# Fitting a nanobody to a helical face of a DUF2493 domain

An isoleucine on a helix of the target, a DUF2493 domain-containing protein from Pseudomonadota, lies where two loops of a 121-residue nanobody converge. All structures and changes in binding described here are computed, and none has been confirmed by measurement.

Target sequence: MTIIVCGGRHFSNYSYLHGFLNCLNIIRPITRIRHGNASGADTYADEWARNLGIPREPCPAHWVRYGKAAGPIRNGDMLSMGDVDLVVAFPGGRGTADMVEQAKAAGVGVILA

Starting binder: QVQLQESGGGLVQAGGSLRLSCAASRSTTIEIMANWYRQPPGMQRELVATIILGPEPTYADSVKGRFTISRDRARNTVYLQMNSLKPEDTGVYYCNAFVIESETGELHTYWGQGTQVTVSS

The predicted pose of the binder on its target:
């Protein structure tokens, strides 16, 4: 399956994130990971996928172009790129909450890690 | 809506044993994986043991040979038998389950509230 990973920029428990994704991968094999290319959870998810040879799709926000709207726009883009099976949300702030809200509105399942 | 409730925590002397239980409130879903995590004082949460359908259970290196995860499907309960306990096993223990809703095929996760384990020297 293709998943989006989100979480806080200051999320620091990389062993927990890797372990949680390992558990999920056993249940439903992850074949592609998409993330916002931020620090914290996004970086750890990217490293997890790299270590396993799983395709990674970093989706940075365009802060210069869109200002405060860049985060929500990027989150919407990640969903509209197609074929997202789950959003996995690690502890985070307003950006993570926005990702979860958009996923629910799009009918995409959400796992709160 | 599944609710998980841990029990069996407490104070125990080093070298002693405890059995933790994680009871699910409903049996209408297919539990495909159950996990035990622990959070030692002032430290981050860590995976301790995993049980899934089919394969042998897996364990963190620090607990191999001392801890055993098991499942009683009739009682809808997952256990963690903890033997030869050490002070470093002290922490809050959480159960976690991945389930598939039989009607929709949707994947869900559930967490318990945690049970305190304290191992004194």
């Amino acid at each position: 399956m293709t998943i989006i990973v989100c979480g806080g920029r200051h999320f620091s428990n990389y062993s927990y994130l890797h372990g949680f994704l390992n558990c999920l991968n056993i249940i439903r094999p992850i074949t592609r990971i998409r993330h916002g290319n931020a620090s914290g959870a996004d970086t750890y998810a990217d490293e997890w996928a790299r270590n396993l040879g799983i395709p990674r799709e970093p989706c940075p926000a365009h802060w210069v172009r869109y200002g405060k709207a860049a985060g929500p726009i990027r989150n919407g883009d990640m969903l509209s790129m197609g074929d997202v099976d789950l959003v996995v949300a690690f502890p985070g702030g307003r950006g993570t909450a926005d990702m979860v809200e958009q996923a629910k509105a799009a009918g995409v399942g959400v796992i709160l890690a | 809506q599944v609710q998980l409730q841990e029990s069996g925590g407490g104070l125990v002397q080093a070298g002693g044993s405890l059995r933790l239980s994680c009871a699910a409130s409903r049996s209408t879903t297919i539990e495909i994986m159950a996990n035990w995590y622990r959070q030692p004082p002032g430290m981050q949460r860590e995976l301790v043991a995993t049980i899934i359908l089919g394969p042998e259970p897996t364990y963190a290196d620090s607990v191999k040979g001392r801890f055993t995860i098991s499942r009683d499907r009739a009682r809808n309960t997952v256990y963690l038998q903890m033997n030869s306990l050490k002070p470093e096993d002290t922490g809050v223990y959480y159960c976690n389950a991945f389930v598939i809703e039989s009607e929709t095929g949707e994947l869900h996760t559930y967490w318990g509230q945690g049970t305190q384990v304290t191992v004194s020297s």

Numbering runs sequentially along each chain and follows no antibody scheme.

That isoleucine, I27, shares a largely hydrophobic surface with target Y16, F20, C23 and I26. Binder I32 and M33 in CDR1 meet it from one loop, and F98 and L107 in CDR3 from the other. The binder's framework covers target Y16 and forms hydrogen bonds with the adjacent loop. The starting design serves as the first lead, and each mutant is built on the current lead and compared with it.

## 1. I52H, F98Y and T109I

In the mutant carrying I52H, F98Y and T109I, predicted binding is greatly diminished. In the lead, binder I52 in CDR2 grazes target I26. In CDR3, F98 rests against target F20, C23 and I27, and T109 against target I111.

The mutant cannot be placed reliably, so its contacts are unknown. A tyrosine hydroxyl may be costly among nonpolar neighbors, but no single replacement can be blamed.

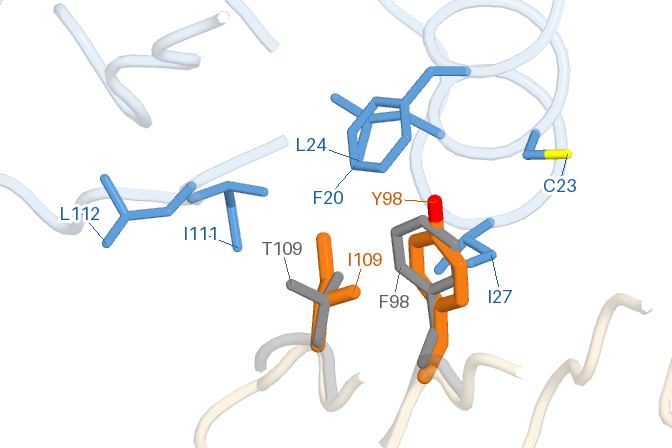
F98Y and T109I are overlaid on the lead's pose near target F20, I27 and I111, with old side chains gray, new ones orange and target residues blue. The close-ups each come from a single predicted structure, whose polar contacts are dashed; only those that persist from model to model count as bonds in the text.

## 2. H108G

Carrying H108G, the binder is predicted to form a much weaker interaction than the current lead. H108, in CDR3, only brushes target I111, and the mutant has no dependable binding geometry. So small a contact hardly explains the loss. Glycine frees the backbone, which may unsettle the neighboring L107 and T109.

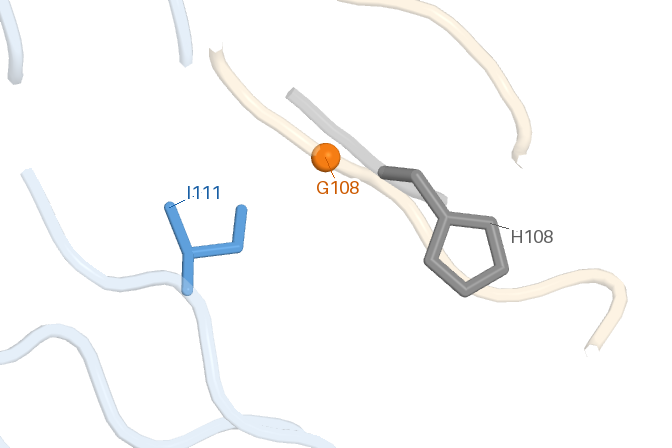
H108G is shown beside target I111.

## 3. I52V, G105T and L107F

For I52V, G105T and L107F together, the prediction is strongly unfavorable. In the lead, I52 skims target I26, G105 in CDR3 makes a backbone hydrogen bond with target R28, and L107 leans on target I27.

The modelled complex becomes uncertain. Threonine could restrict a backbone shape that glycine allows, and phenylalanine could crowd the site, but their effects are not separated here.

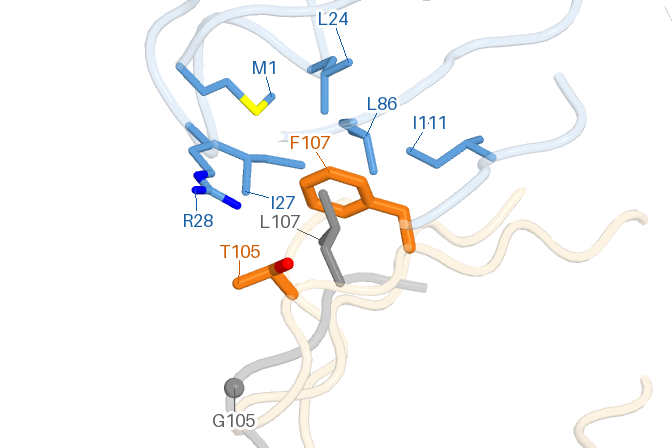
L107F and G105T are shown with target residues including L24, I27, R28 and I111.

## 4. L107I

The predicted result of L107I is a large loss. Leucine lies against target I27, whereas the isoleucine mutant settles into no reliable position. The two side chains are equally large and both hydrophobic, but isoleucine branches closer to the backbone. In this lead, the fit appears sensitive to shape.

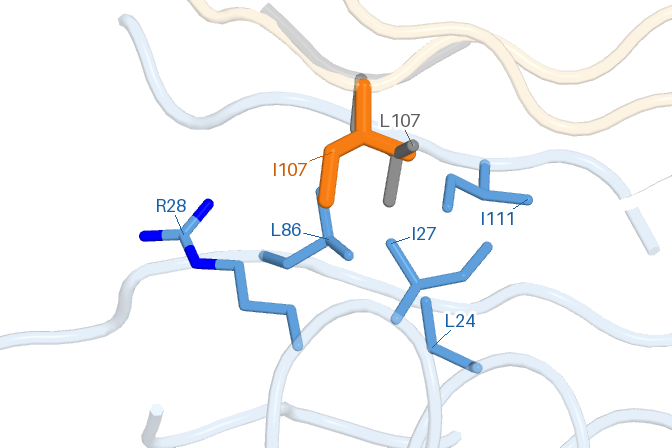
L107I is shown among target L24, I27, R28, L86 and I111.

## 5. L107T

The L107T mutant is expected to bind far worse. Threonine is shorter than leucine and brings a hydroxyl toward target I27, probably a poor exchange for a hydrophobic contact. The model offers no trustworthy arrangement in which to check this.

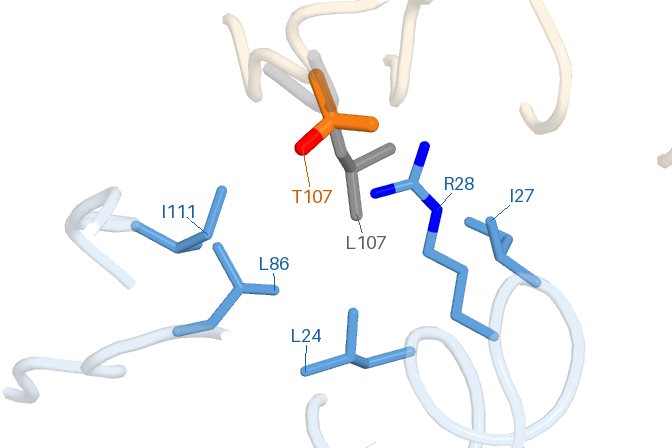
L107T is overlaid on the lead's pose near target L24, I27, R28 and I111.

## 6. L107F

With L107F, the binder's modelled hold on the target loosens sharply, and its placement again becomes uncertain. A broad, rigid ring may not fit where leucine meets target I27. Since smaller, equal-sized and larger side chains all fare poorly in this lead, hydrophobicity or size alone seems insufficient.

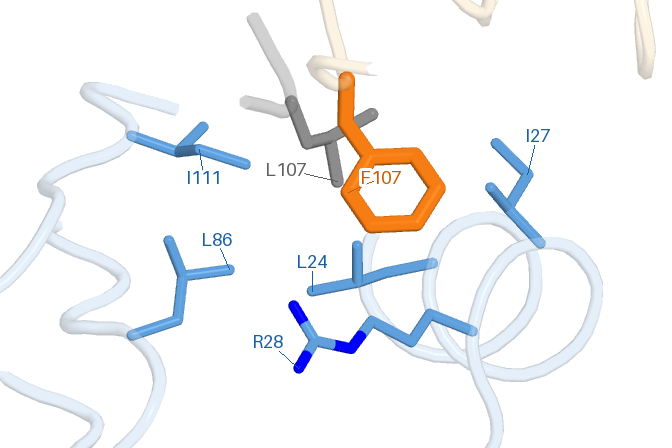
L107F is shown among target L24, I27, R28, L86 and I111.

## 7. T50K

In mutant T50K, computed binding is greatly diminished. T50, in CDR2, makes only glancing contact with target C23, and no convincing complex emerges with lysine. A long, charged side chain may be hard to accommodate beside this mostly nonpolar helix face.

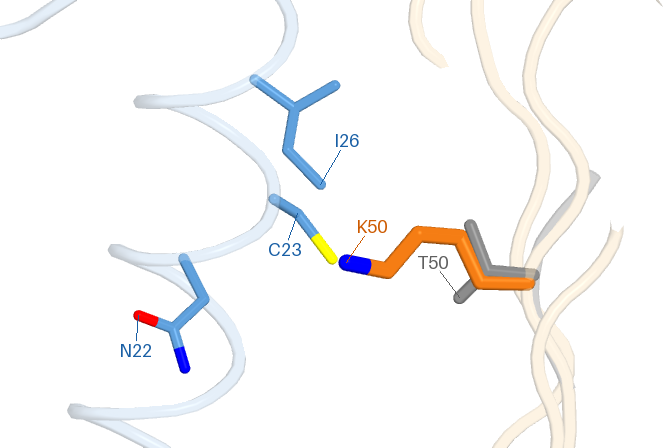
T50K is overlaid on the lead's pose near target N22, C23 and I26.

## 8. N35H

Carrying N35H, the binder is predicted to interact far more weakly than the current lead. N35, in CDR1, also lightly touches target C23, and the mutant's position is unresolved. The bulkier imidazole ring may lack room, suggesting that a faint contact need not mean free space.

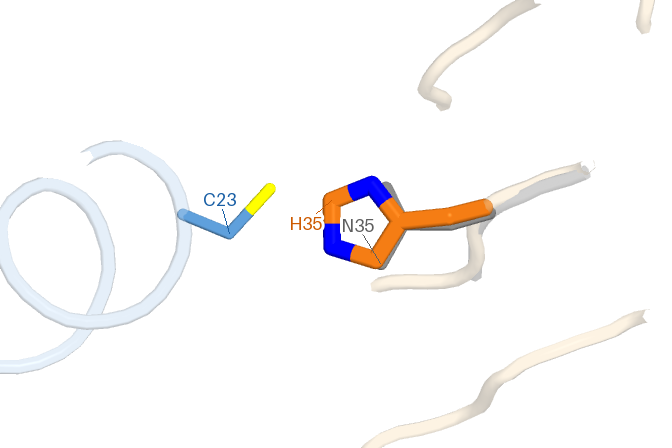
N35H is overlaid on the lead's pose beside target C23.

## 9. I32L, F98L and L107I

The prediction for I32L, F98L and L107I combined is strongly unfavorable. All the original side chains touch target I27, and F98 also reaches target F20 and C23. The replacements remain hydrophobic, yet no reliable complex results. L107I alone already causes a large predicted loss, so little can be inferred about the other two.

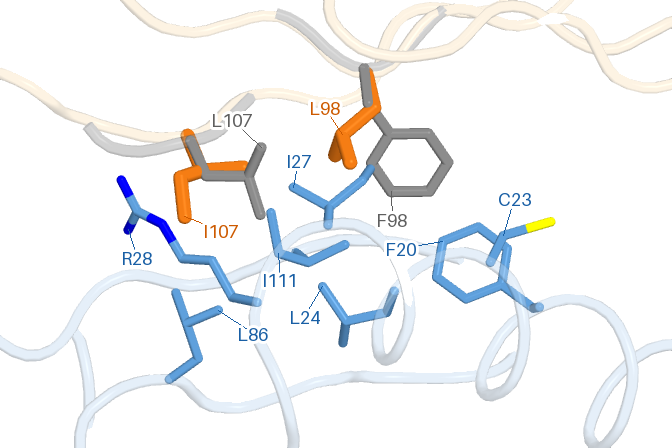
F98L and L107I are overlaid on the lead's pose near target F20, C23, L24, I27 and I111.

## 10. I32A

The predicted result of I32A is a large gain. Alanine keeps the contact with target I27 that isoleucine made from CDR1, using only a methyl group. In the resulting complex, binder F98 also reaches target L24.

One plausible reading is that trimming the side chain lets the binder sit more snugly against the helix, although the contact at position 32 does not itself explain the gain. I32A is carried forward, and this mutant becomes the current lead.

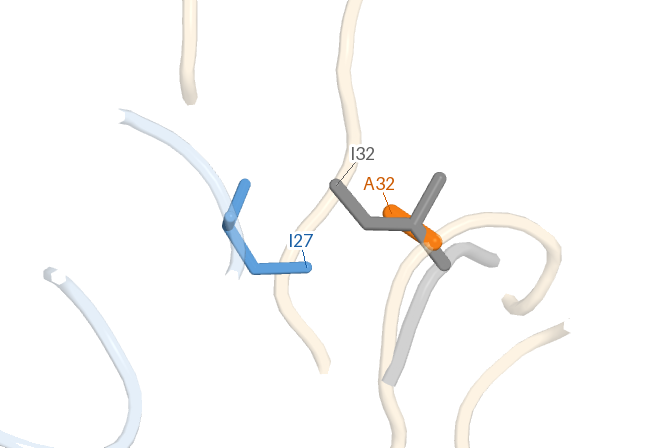
I32A is shown beside target I27.

## 11. F98L

The F98L mutant is expected to bind far worse than the current lead. The phenylalanine ring spans target F20, C23, L24 and I27, while leucine yields no dependable complex. Leucine is nonpolar too, but probably lacks the breadth to cover successive turns of the helix.

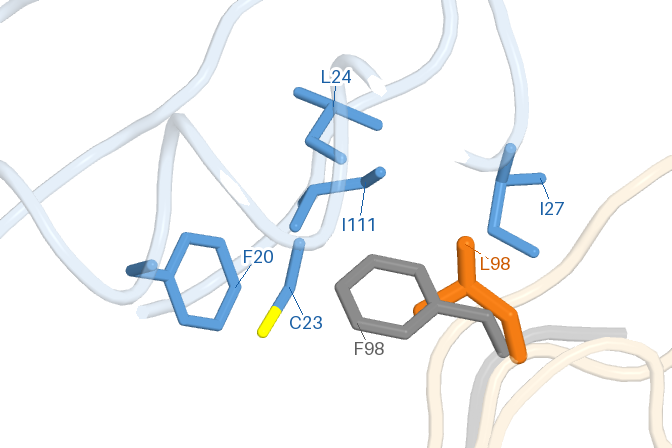
F98L is overlaid on the lead's pose near target F20, C23, L24, I27 and I111.

## 12. I52Y, T58D and T109V

With I52Y, T58D and T109V, the modelled hold on the target tightens. In CDR2, Y52 grazes target I26 just as isoleucine did, and position 58 has no persistent target contact before or after. V109 retains threonine's contact with target I111 and adds one with target F20.

Valine exchanges threonine's hydroxyl for a methyl group, which should suit these nonpolar neighbors. That is a reasonable explanation, but no mutant isolates it. All three replacements join I32A in the current lead.

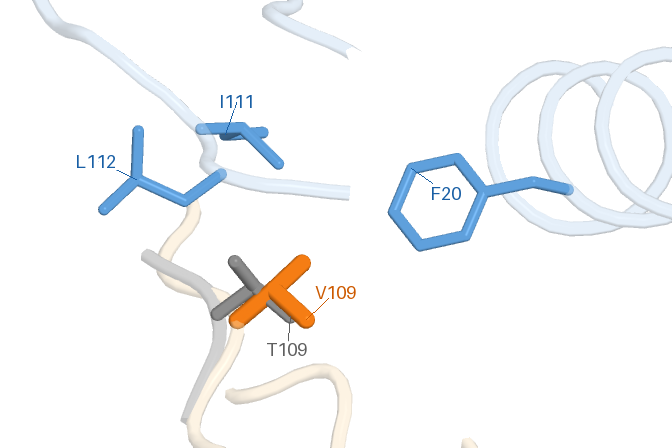
T109V is shown with target F20, I111 and L112.

## 13. F98L in the updated lead

When F98L is made in this lead, predicted binding is again greatly diminished. F98 still covers target F20, C23, L24 and I27, and the leucine mutant cannot be positioned with confidence. The newly adopted replacements apparently do not compensate for the missing ring.

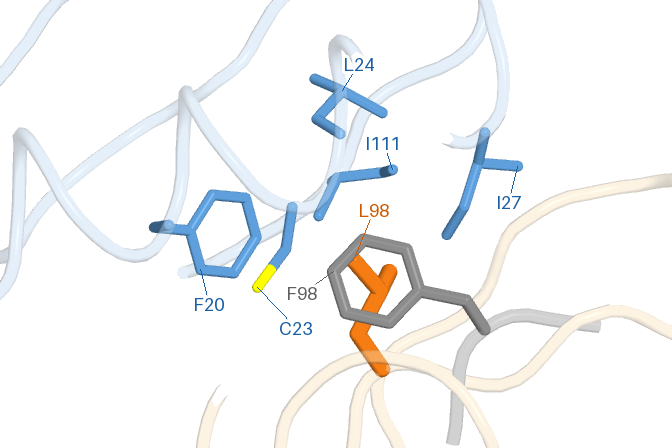
F98L is shown among target F20, C23, L24, I27 and I111.

## 14. L53I, L107I and H108G

Carrying L53I, L107I and H108G, the binder is predicted to form a weaker interaction than the current lead. Positions 53, in CDR2, and 108 have no steady contact with the target in either design. L107 by now touches target I27, R28 and I111. Isoleucine keeps I27 and R28, gives up I111 and picks up target M1 and L24.

New contacts therefore need not bring a predicted gain. A more flexible CDR3 may contribute to the loss, but this mutant alone cannot establish that.

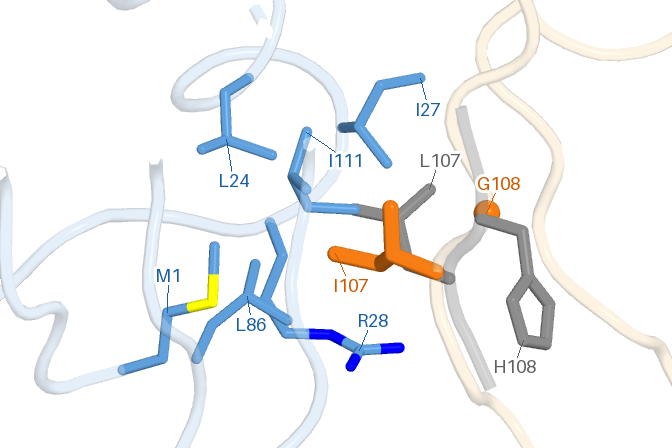
L107I and H108G are shown with target residues including M1, L24, I27, R28 and I111.

## 15. F98H, G105R and L107F

For F98H, G105R and L107F, the prediction is strongly unfavorable. The replacements put a smaller, polar ring at the position facing target F20, C23, L24 and I27, a positive charge at the position bonded to target R28, and extra bulk beside target I27 and I111. Any of these could be harmful, and the complex is too uncertain to tell them apart.

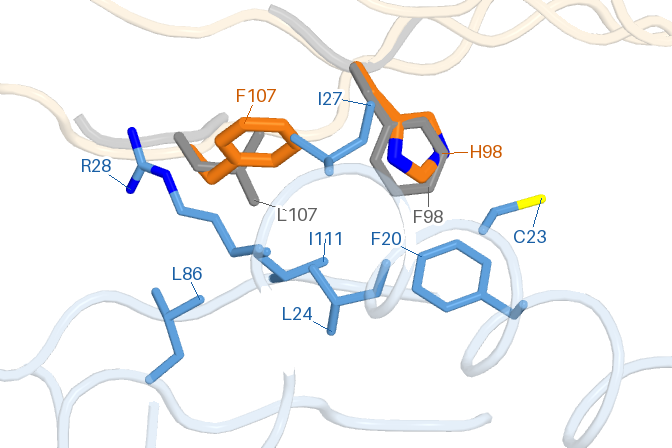
L107F and F98H are overlaid on the lead's pose near target F20, C23, I27, R28 and I111.

## 16. L107I in the updated lead

The predicted result of L107I is now essentially no change. Isoleucine preserves leucine's contacts with target I27, R28 and I111 and adds target L24. The same replacement caused a large predicted loss in the starting design, so tolerance here evidently depends on the rest of the binder. The current lead keeps leucine.

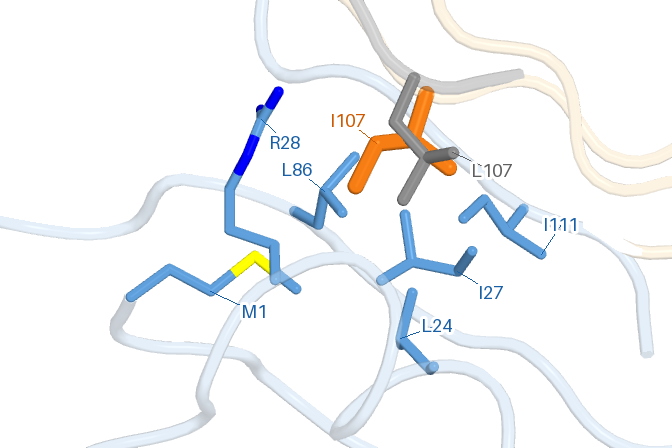
L107I is shown among target M1, L24, I27, R28, L86 and I111.

## 17. L53I

The L53I mutant is expected to bind about as well as the current lead, and is not adopted. Neither side chain makes lasting contact with the target. Because L53I and L107I are each neutral in this lead, the loss in mutant 14 probably reflects H108G or the combination.

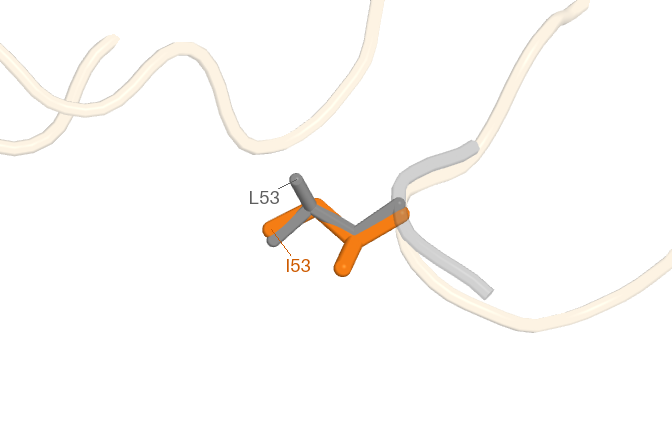
L53I is shown with no target residue close enough to be drawn.

## What the target asks of a binder

The best design is mutant 12, which carries I32A, I52Y, T58D and T109V. Its interface is modelled with confidence, and it is predicted to bind far better than the starting design.

Final binder: QVQLQESGGGLVQAGGSLRLSCAASRSTTIEAMANWYRQPPGMQRELVATIYLGPEPDYADSVKGRFTISRDRARNTVYLQMNSLKPEDTGVYYCNAFVIESETGELHVYWGQGTQVTVSS

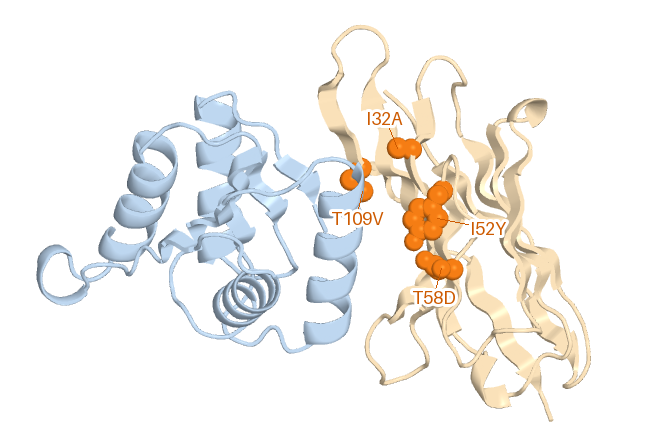
The final complex is shown with the target pale blue, the binder pale orange and side chains that differ from the start as orange spheres.

The predictions favor closely fitted hydrophobic coverage of the target helix. Binder F98 supplies a broad, nonpolar ring across target F20, C23, L24 and I27, while binder A32, M33, I100 and L107 gather around I27. Alanine is preferred to isoleucine at position 32. Leucine is the safest choice at 107, with isoleucine tolerated only in the improved lead. Valine suits position 109, between target F20 and I111, although its benefit is seen only alongside I52Y and T58D.

The remaining anchors are retained without being tested individually. Binder Y37, R45 and W111 cover target Y16, and W111 also meets target F20 and A113. Hydrogen bonds link binder Q44 to target S12, R45 to N13, G105 to R28, and W111 to the backbone of L112.

The predictions argue against shrinking F98 to leucine, putting glycine at 108, or adding bulk or charge near target C23 through binder positions 35 and 50. Threonine and phenylalanine at 107 are also disfavored, at least in the starting design.